# Mutating a minibinder against ribosomal silencing factor RsfS

The target is ribosomal silencing factor RsfS from Bacteroidales, and the binder is a 67-residue miniprotein. All structures and effects on binding here are a prediction model's estimates, presumably reasonable but never measured.

Target sequence: MDIAKKELETIAMAMLDKRAKNVISLDLRKIGTAIADYFVICNADSTTNVAAICDNIEKEMEEKCGRSVVRMQGKENAFWVIMDYADIVIHIFQTQYREFYRLEDLWADAVKTDYKDDEPDGE

Starting design: QYKNMSKKEKKKKSQKVELLMALIKLLEKYGVPLSIFKKFIKVLRNPNSSIEEIKELAKEIEETVKQ

This is the structural model for those sequences.
């Protein structure tokens, strides 16, 4: 498995484990933005759940990928949290902010992957 | 890919992330109109934007929101 693919899947599964909604990744490499190679984006309805998603991503990235976040901003209010892993920038929105700003639509030419939780029965 | 980036490219990436974090702080405090948000994202998306252009946009946003 590609190292980037493993890291993207680790982030996405950590999001889904905390019941994040609309989990996607955007491959930005062909666009050449210089901000990141990938975005990973999700939302949650409550600020408590946004914060829980952030905590779980940190835990899983350290345990499974040996990576620590470089910098993070926005967790105090939990309206829109940025987690900077250098090559990957993670966006965790409270739902109303994602719906209003529609960040991913401004990157519609990126290669998008959708992530879904198919384990409702405890596989 | 990030690991193959020059020091100059890494500094520009760092400046773009700082600008995005500044935008989020302003969103939290005041809200940001969609037109300003889209202008900001166009700068972040442009691989040829200069560090000076990025800093000027951050200053414009801060001045607009603090009024």
């Amino acid at each position: 498995m590609d190292i980037a693919k493993k890291e993207l899947e680790t982030i996405a599964m950590a999001m889904l484990d905390k019941r994040a909604k609309n989990v996607i990744s955007l491959d930005l490499r062909k666009i050449g933005t210089a901000i990141a190679d990938y975005f990973v984006i999700c939302n949650a309805d409550s600020t408590t759940n946004v914060a829980a998603i952030c905590d779980n991503i940190e835990k899983e990235m350290e345990e499974k990928c040996g990576r620590s976040v470089v910098r993070m901003q926005g967790k105090e209010n939990a309206f829109w949290v940025i987690m900077d892993y250098a090559d990957i920038v993670i966006h965790i929105f409270q739902t109303q902010y994602r719906e209003f700003y529609r960040l991913e639509d401004l990157w519609a030419d990126a290669v998008k992957t959708d992530y879904k939780d198919d384990e409702p029965d405890g596989e | 890919q990030y690991k193959n980036m020059s020091k100059k490219e890494k500094k520009k990436k760092s400046q773009k992330v700082e600008l995005l974090m500044a935008l989020i702080k302003l969103l939290e405090k005041y809200g940001v109109p969609l037109s300003i948000f889209k202008k900001f994202i166009k700068v972040l998306r442009n691989p040829n934007s200069s560090i000076e252009e990025i800093k000027e946009l951050a200053k414009e946003i801060e001045e607009t929101v603090k009024q």

The starting design rests two helices on RsfS. The first runs from target Ile35, past Arg71 and Asp84, to Trp80 and Ile82 on the target's strands. The second sets binder Leu34, Phe37 and Ile41 against a hydrophobic patch that includes target Tyr101, Leu103, Leu106 and Trp107. Binder loops add contacts at the edges. Each mutant is made from, and compared with, the parent sequence, meaning the best design so far.

Mutant 1. Checked in silico, Val32 to Gln with Arg45 to Ile looks like a large downgrade. The backbone hydrogen bond from binder loop position 32 moves from target Tyr101 to Tyr97. In the second helix, Ile45 lies against target Leu106 and Trp107 but cannot keep arginine's salt bridge to target Asp109. Either mutation could be responsible.

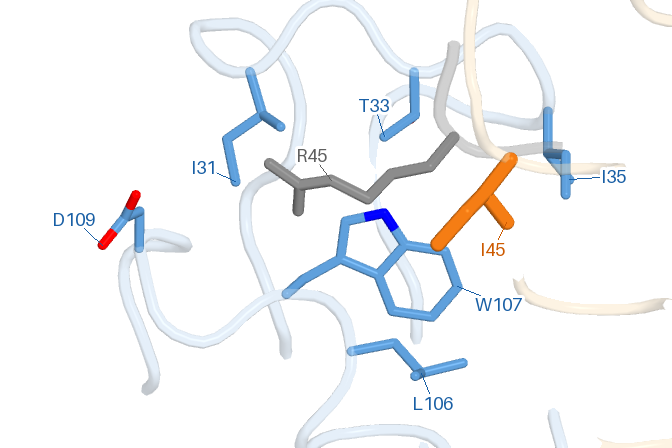
Arg45 to Ile, with the old side chain in gray, the new one in orange, and target residues including Trp107 and Asp109 in blue. Each close-up shows one of several predicted models, with close polar atoms joined by dashes; the discussion ignores those that don't recur across predictions.

Mutant 2. For the variant with Gln1 to Lys and Arg45 to Val, the interface is predicted to bind far worse. The binder's first residue gives up a faint contact with target Asp37, and its neighbor Tyr2 loses its hold too. Val45 meets target Thr33, Ile35 and Trp107, but the salt bridge is again missing. The cost may arise at either site.

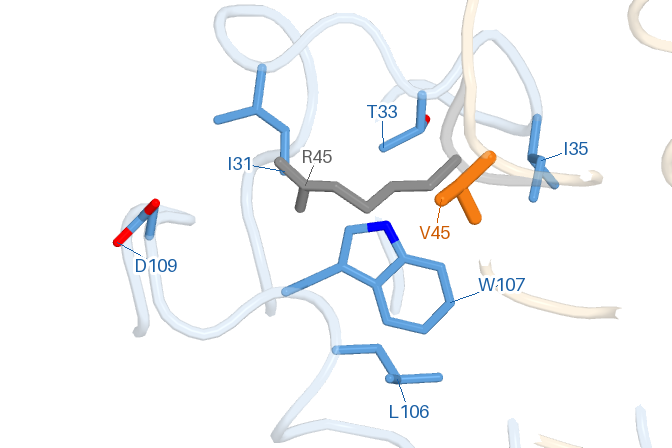
Arg45 to Val, beside target Thr33, Ile35, Trp107 and Asp109.

Mutant 3. After Phe37 to Asn, the binder is expected to hold the target far more loosely than the parent sequence does. The phenyl ring on the second helix nestles among target Trp80, Tyr101 and Leu106, whereas asparagine finds no lasting contact. A short polar side chain probably leaves this hydrophobic space unfilled.

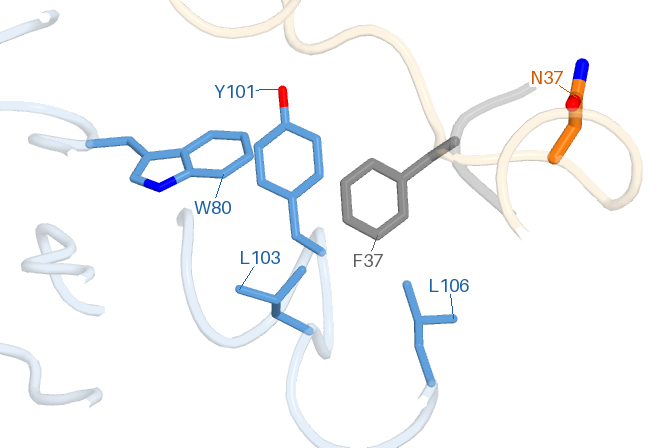
Phe37 to Asn, with target Trp80, Tyr101, Leu103 and Leu106.

Mutant 4. If Gln1 is changed to Ser, predicted binding is better. Serine is smaller and still polar, but both residues only graze target Asp37 from the binder's terminal loop, so the contacts do not explain the gain. Ser1 enters the parent sequence.

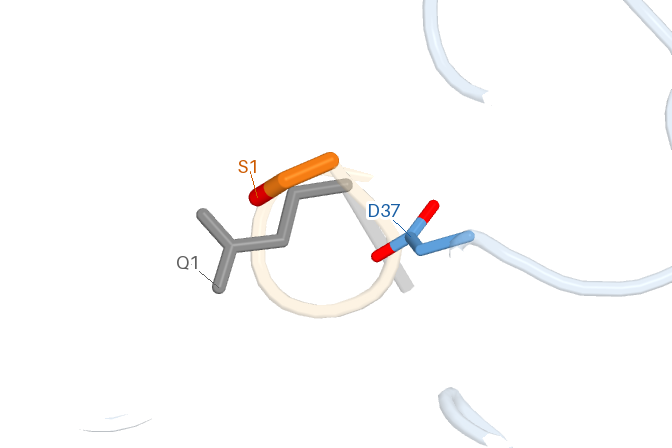
Gln1 to Ser, near target Asp37.

Mutant 5. Under Lys16 to Ile and Val17 to Ile, modelled binding is far worse. Both new side chains on the first helix touch target Ile35. However, position 16 loses its hydrogen bond to the backbone of target Thr33, which an isoleucine side chain cannot make, and position 17 leaves target Asp84. The added hydrophobic contact apparently does not make up for these losses.

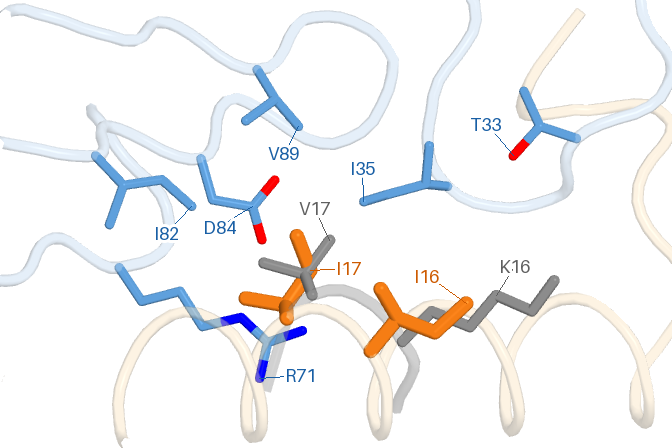
Lys16 to Ile and Val17 to Ile, with target Thr33, Ile35, Arg71 and Asp84.

Mutant 6. In silico, Tyr2 to His looks like a major downgrade. Tyrosine, in the terminal loop, lies against target Ala86 and Asp87 while its backbone hydrogen-bonds to target Asp37. Histidine keeps none of this, suggesting that the larger ring helps pin the loop in place.

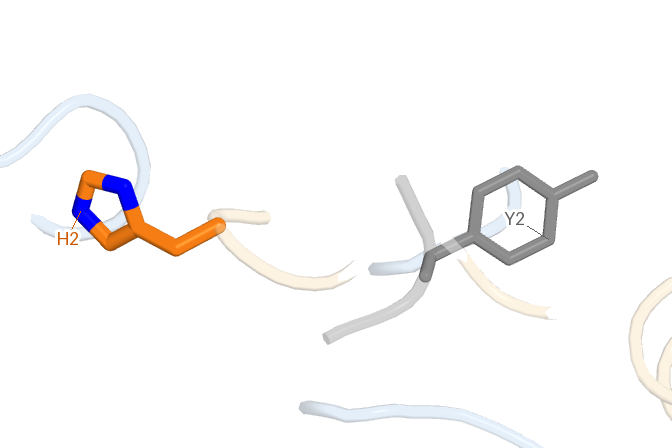
Tyr2 to His, with the old binder laid onto the new pose and no target residue near enough to draw.

Mutant 7. For the variant with Ser14 to Gln and Phe37 to Tyr, the computed interface binds much worse. Tyr37 keeps the ring's packing and adds a hydrogen bond to the backbone of target Tyr101. On the first helix, Gln14 loses serine's hydrogen bonds to target Arg71, and binder Glu18 loses its salt bridge to the same residue. That disruption is a plausible cause, though the new hydroxyl may also carry a cost.

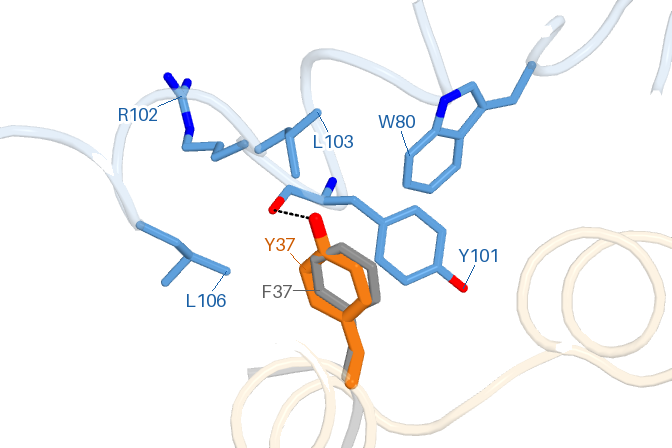
Phe37 to Tyr, among target Trp80, Tyr101, Leu103 and Leu106.

Mutant 8. After Ile41 to Ala, the binder's predicted grip is much looser than that of the parent sequence. Isoleucine on the second helix spans target Leu103, Leu106 and Trp107, while alanine reaches only Leu106. A lone methyl group seems too small to cover this patch.

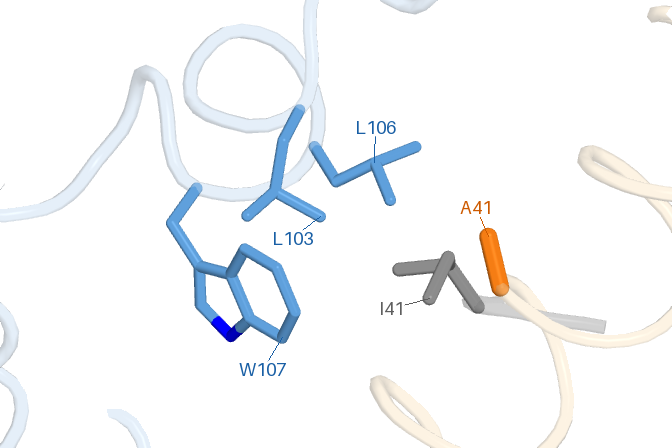
Ile41 to Ala, facing target Leu103, Leu106 and Trp107.

Mutant 9. If Ile24 is changed to Phe, binding is expected to be poorer. Both side chains reach from the first helix to target Trp80 and Ile82, so the contacts show no obvious loss. One possibility is that the rigid ring is too bulky for the helix to sit comfortably against the target's strands.

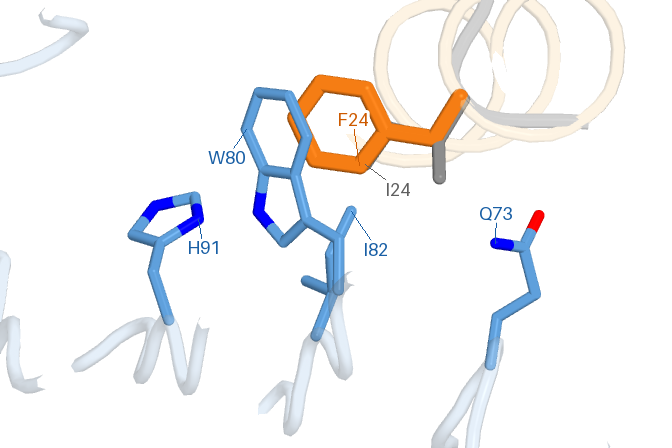
Ile24 to Phe, with target Gln73, Trp80, Ile82 and His91.

Mutant 10. Under Tyr2 to His and Met21 to His, computed binding is far worse. His2 again lets go of the target. On the first helix, His21 trades contact with target Met72 for a hydrogen bond to target Asp84, while binder Ser14 loses its bonds to target Arg71. Since Tyr2 to His is very costly alone, the effect of His21 remains unclear.

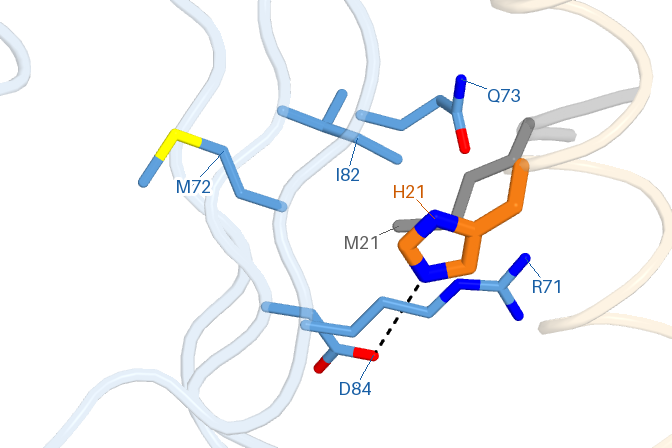
Met21 to His, with target Arg71, Met72, Gln73, Ile82 and Asp84.

Mutant 11. Checked computationally, Leu27 to Ser with Ile41 to Phe looks like a downgrade. Leu27 on the first helix touches three target aromatics, Trp80, Tyr97 and Tyr101, whereas serine offers only a hydrogen bond to Tyr101. Phe41 gains target Trp80 but leaves Trp107, and binder Val32 loses its backbone bond to target Tyr101. The new contacts appear to be poor substitutes for the old ones.

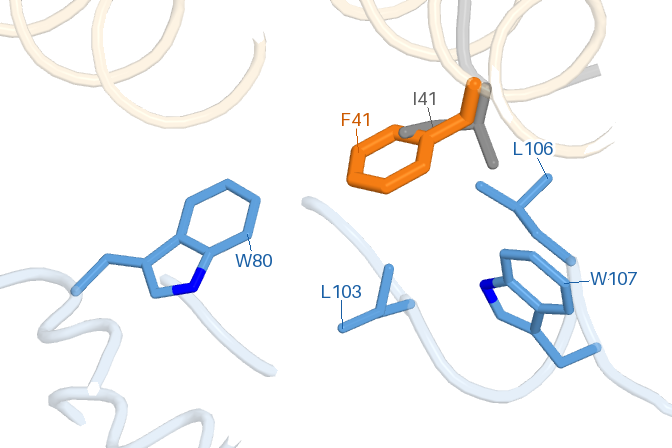
Ile41 to Phe, with target Trp80, Leu103, Leu106 and Trp107.

Mutant 12. For the Pro47 to Gln variant, the interface is predicted to bind about the same. This loop proline has no persistent contact in the parent sequence, and glutamine merely brushes target Gly32. The position seems peripheral, and the parent sequence keeps proline.

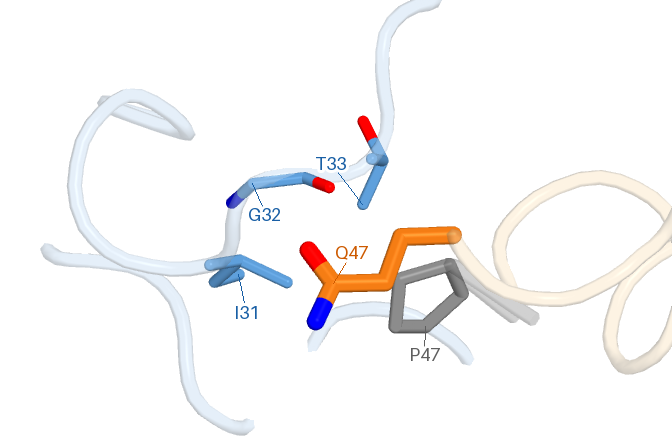
Pro47 to Gln, near target Ile31, Gly32 and Thr33.

Mutant 13. After Leu44 to Phe, the modelled binder holds on about as tightly as the parent sequence does. The ring on the second helix keeps leucine's contact with target Ile35 and adds Trp107, while binder Lys16 slips off Ile35. There appears to be room for a larger hydrophobic residue but no net benefit, and Leu44 stays.

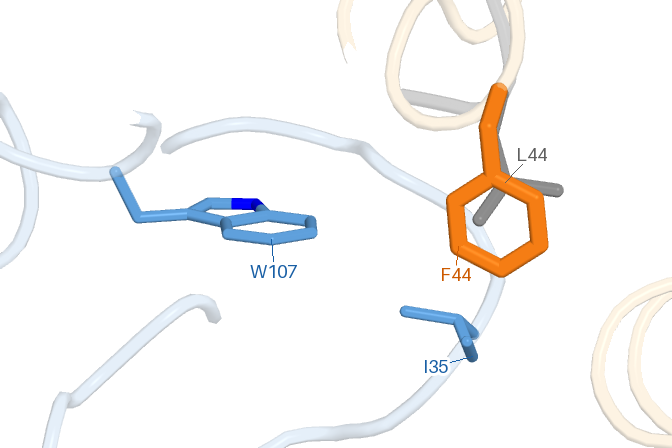
Leu44 to Phe, beside target Ile35 and Trp107.

Mutant 14. If Leu20 to Lys and Ile41 to Leu are made together, predicted binding is far poorer. In the parent sequence, Leu20 on the first helix touches target Ile82, and Ile41 covers the patch around target Leu106. The mutant cannot be placed reliably, so its contacts are unknown. Burying a lysine charge could be the problem, but the altered branching at position 41 may matter too.

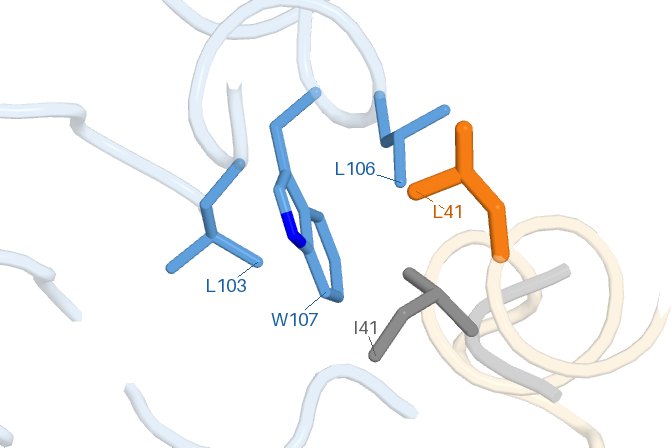
Ile41 to Leu, with the mutant laid onto the earlier design's pose beside target Leu103, Leu106 and Trp107.

Mutant 15. Under Phe37 to Gly and Arg45 to Trp, binding is expected to be much worse. Glycine retains only a faint contact with target Tyr101. Trp45 lies against target Ile35, Phe39 and Trp107, but gives up the salt bridge to Asp109 and a hydrogen bond to the backbone of target Leu106. Losing the ring at position 37 could be enough to explain the result, as the asparagine mutant suggests.

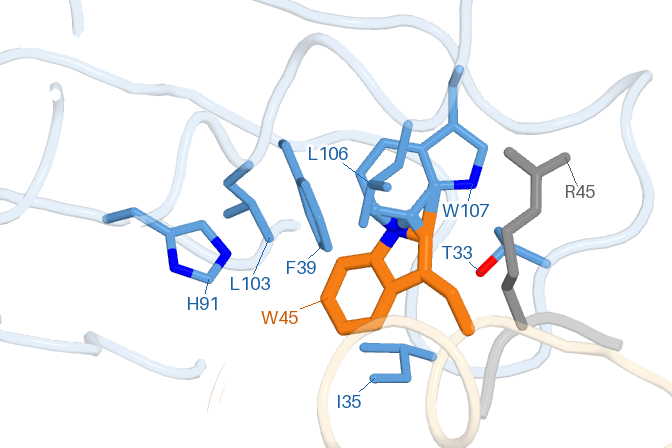
Arg45 to Trp, with target Ile35, Phe39, Leu106 and Trp107.

Mutant 16. Tested in silico, Ile24 to Leu with Pro47 to Leu looks like a steep downgrade. Leu24 keeps target Trp80 and Ile82 and adds Gln73, Gly74 and Val81, while Leu47 just skims target Thr33. More contacts need not mean a better fit. They may reflect crowding at position 24, although neither mutation is tested alone.

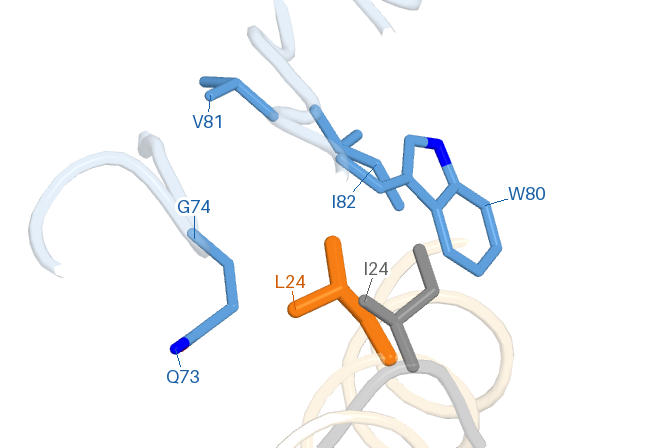
Ile24 to Leu, with target Gln73, Gly74, Trp80, Val81 and Ile82.

Mutant 17. For the variant with Lys16 to Asn and Val17 to His, the modelled interface binds far worse. His17 hydrogen-bonds to target Asp84 and the backbone of target Ile35, but leaves target Arg71. The shorter Asn16 loses the bond to target Thr33, and binder Tyr2 loses its bond to target Asp37. The new bonds may not repay these losses and the cost of burying a polar ring.

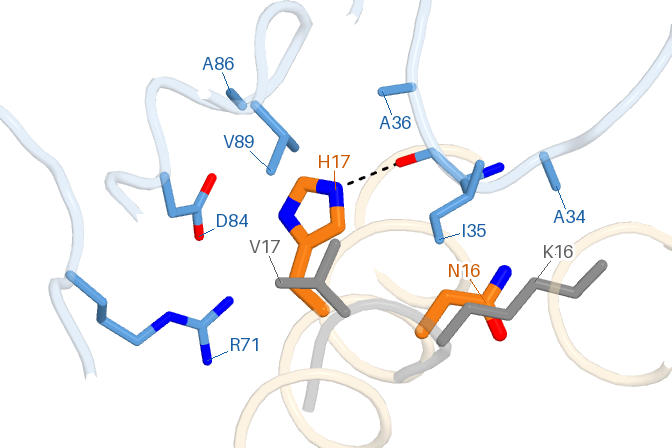
Lys16 to Asn and Val17 to His, with target Ile35, Arg71, Asp84, Ala86 and Val89.

Mutant 18. After Lys13 to Ala and Ile24 to Gly, the binder is predicted to hold the target more tightly than the parent sequence does. Both mutations trim the first helix. Ala13 keeps target Ile35 but leaves Ala34, and Gly24 only grazes target Gln73 and Trp80. Binder Leu20 shifts from target Ile82 to Trp80, binder Leu23 joins it there, and binder Glu28 hydrogen-bonds to target Gln73. Removing bulk may let the helix settle better, though the credit cannot be divided. Both mutations are kept.

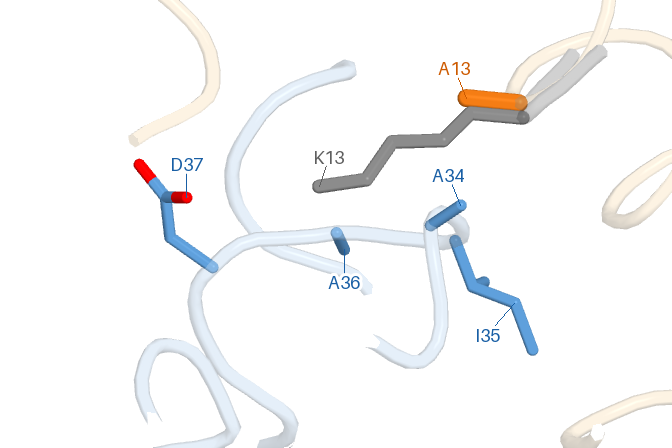
Lys13 to Ala, with target Ala34, Ile35, Ala36 and Asp37.

The best design overall carries Gln1 to Ser, Lys13 to Ala and Ile24 to Gly. Its predicted binding is far better than that of the starting design, and its interface is modelled with confidence.

Final design: SYKNMSKKEKKKASQKVELLMALGKLLEKYGVPLSIFKKFIKVLRNPNSSIEEIKELAKEIEETVKQ

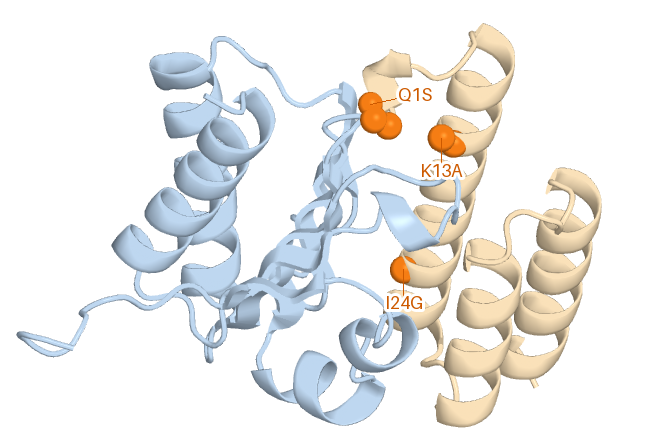
The whole final complex, with the target in pale blue, the binder in pale orange, and side chains that differ from the start as orange spheres.

Against RsfS, the predictions favor a binder that covers target Trp80, Tyr101, Leu103, Leu106 and Trp107 with well-fitted hydrophobic side chains. Single mutations make the clearest case for binder Phe37 and Ile41 there, and for Tyr2 as an anchor beside target Ala86 and Asp87. Paired mutations give less direct support for leucines at binder positions 20 and 27, and for keeping the surrounding polar contacts: Lys16 with the backbone of target Thr33, Ser14 and Glu18 with target Arg71, and Arg45 with target Asp109.

Elsewhere the predictions favor small residues, with serine at binder position 1 and the combination of alanine at 13 and glycine at 24, while Phe44 and Gln47 are tolerated without gain. They disfavor shrinking the hydrophobic anchors, placing a bulky ring at position 24, and trading established hydrogen bonds or salt bridges for extra packing.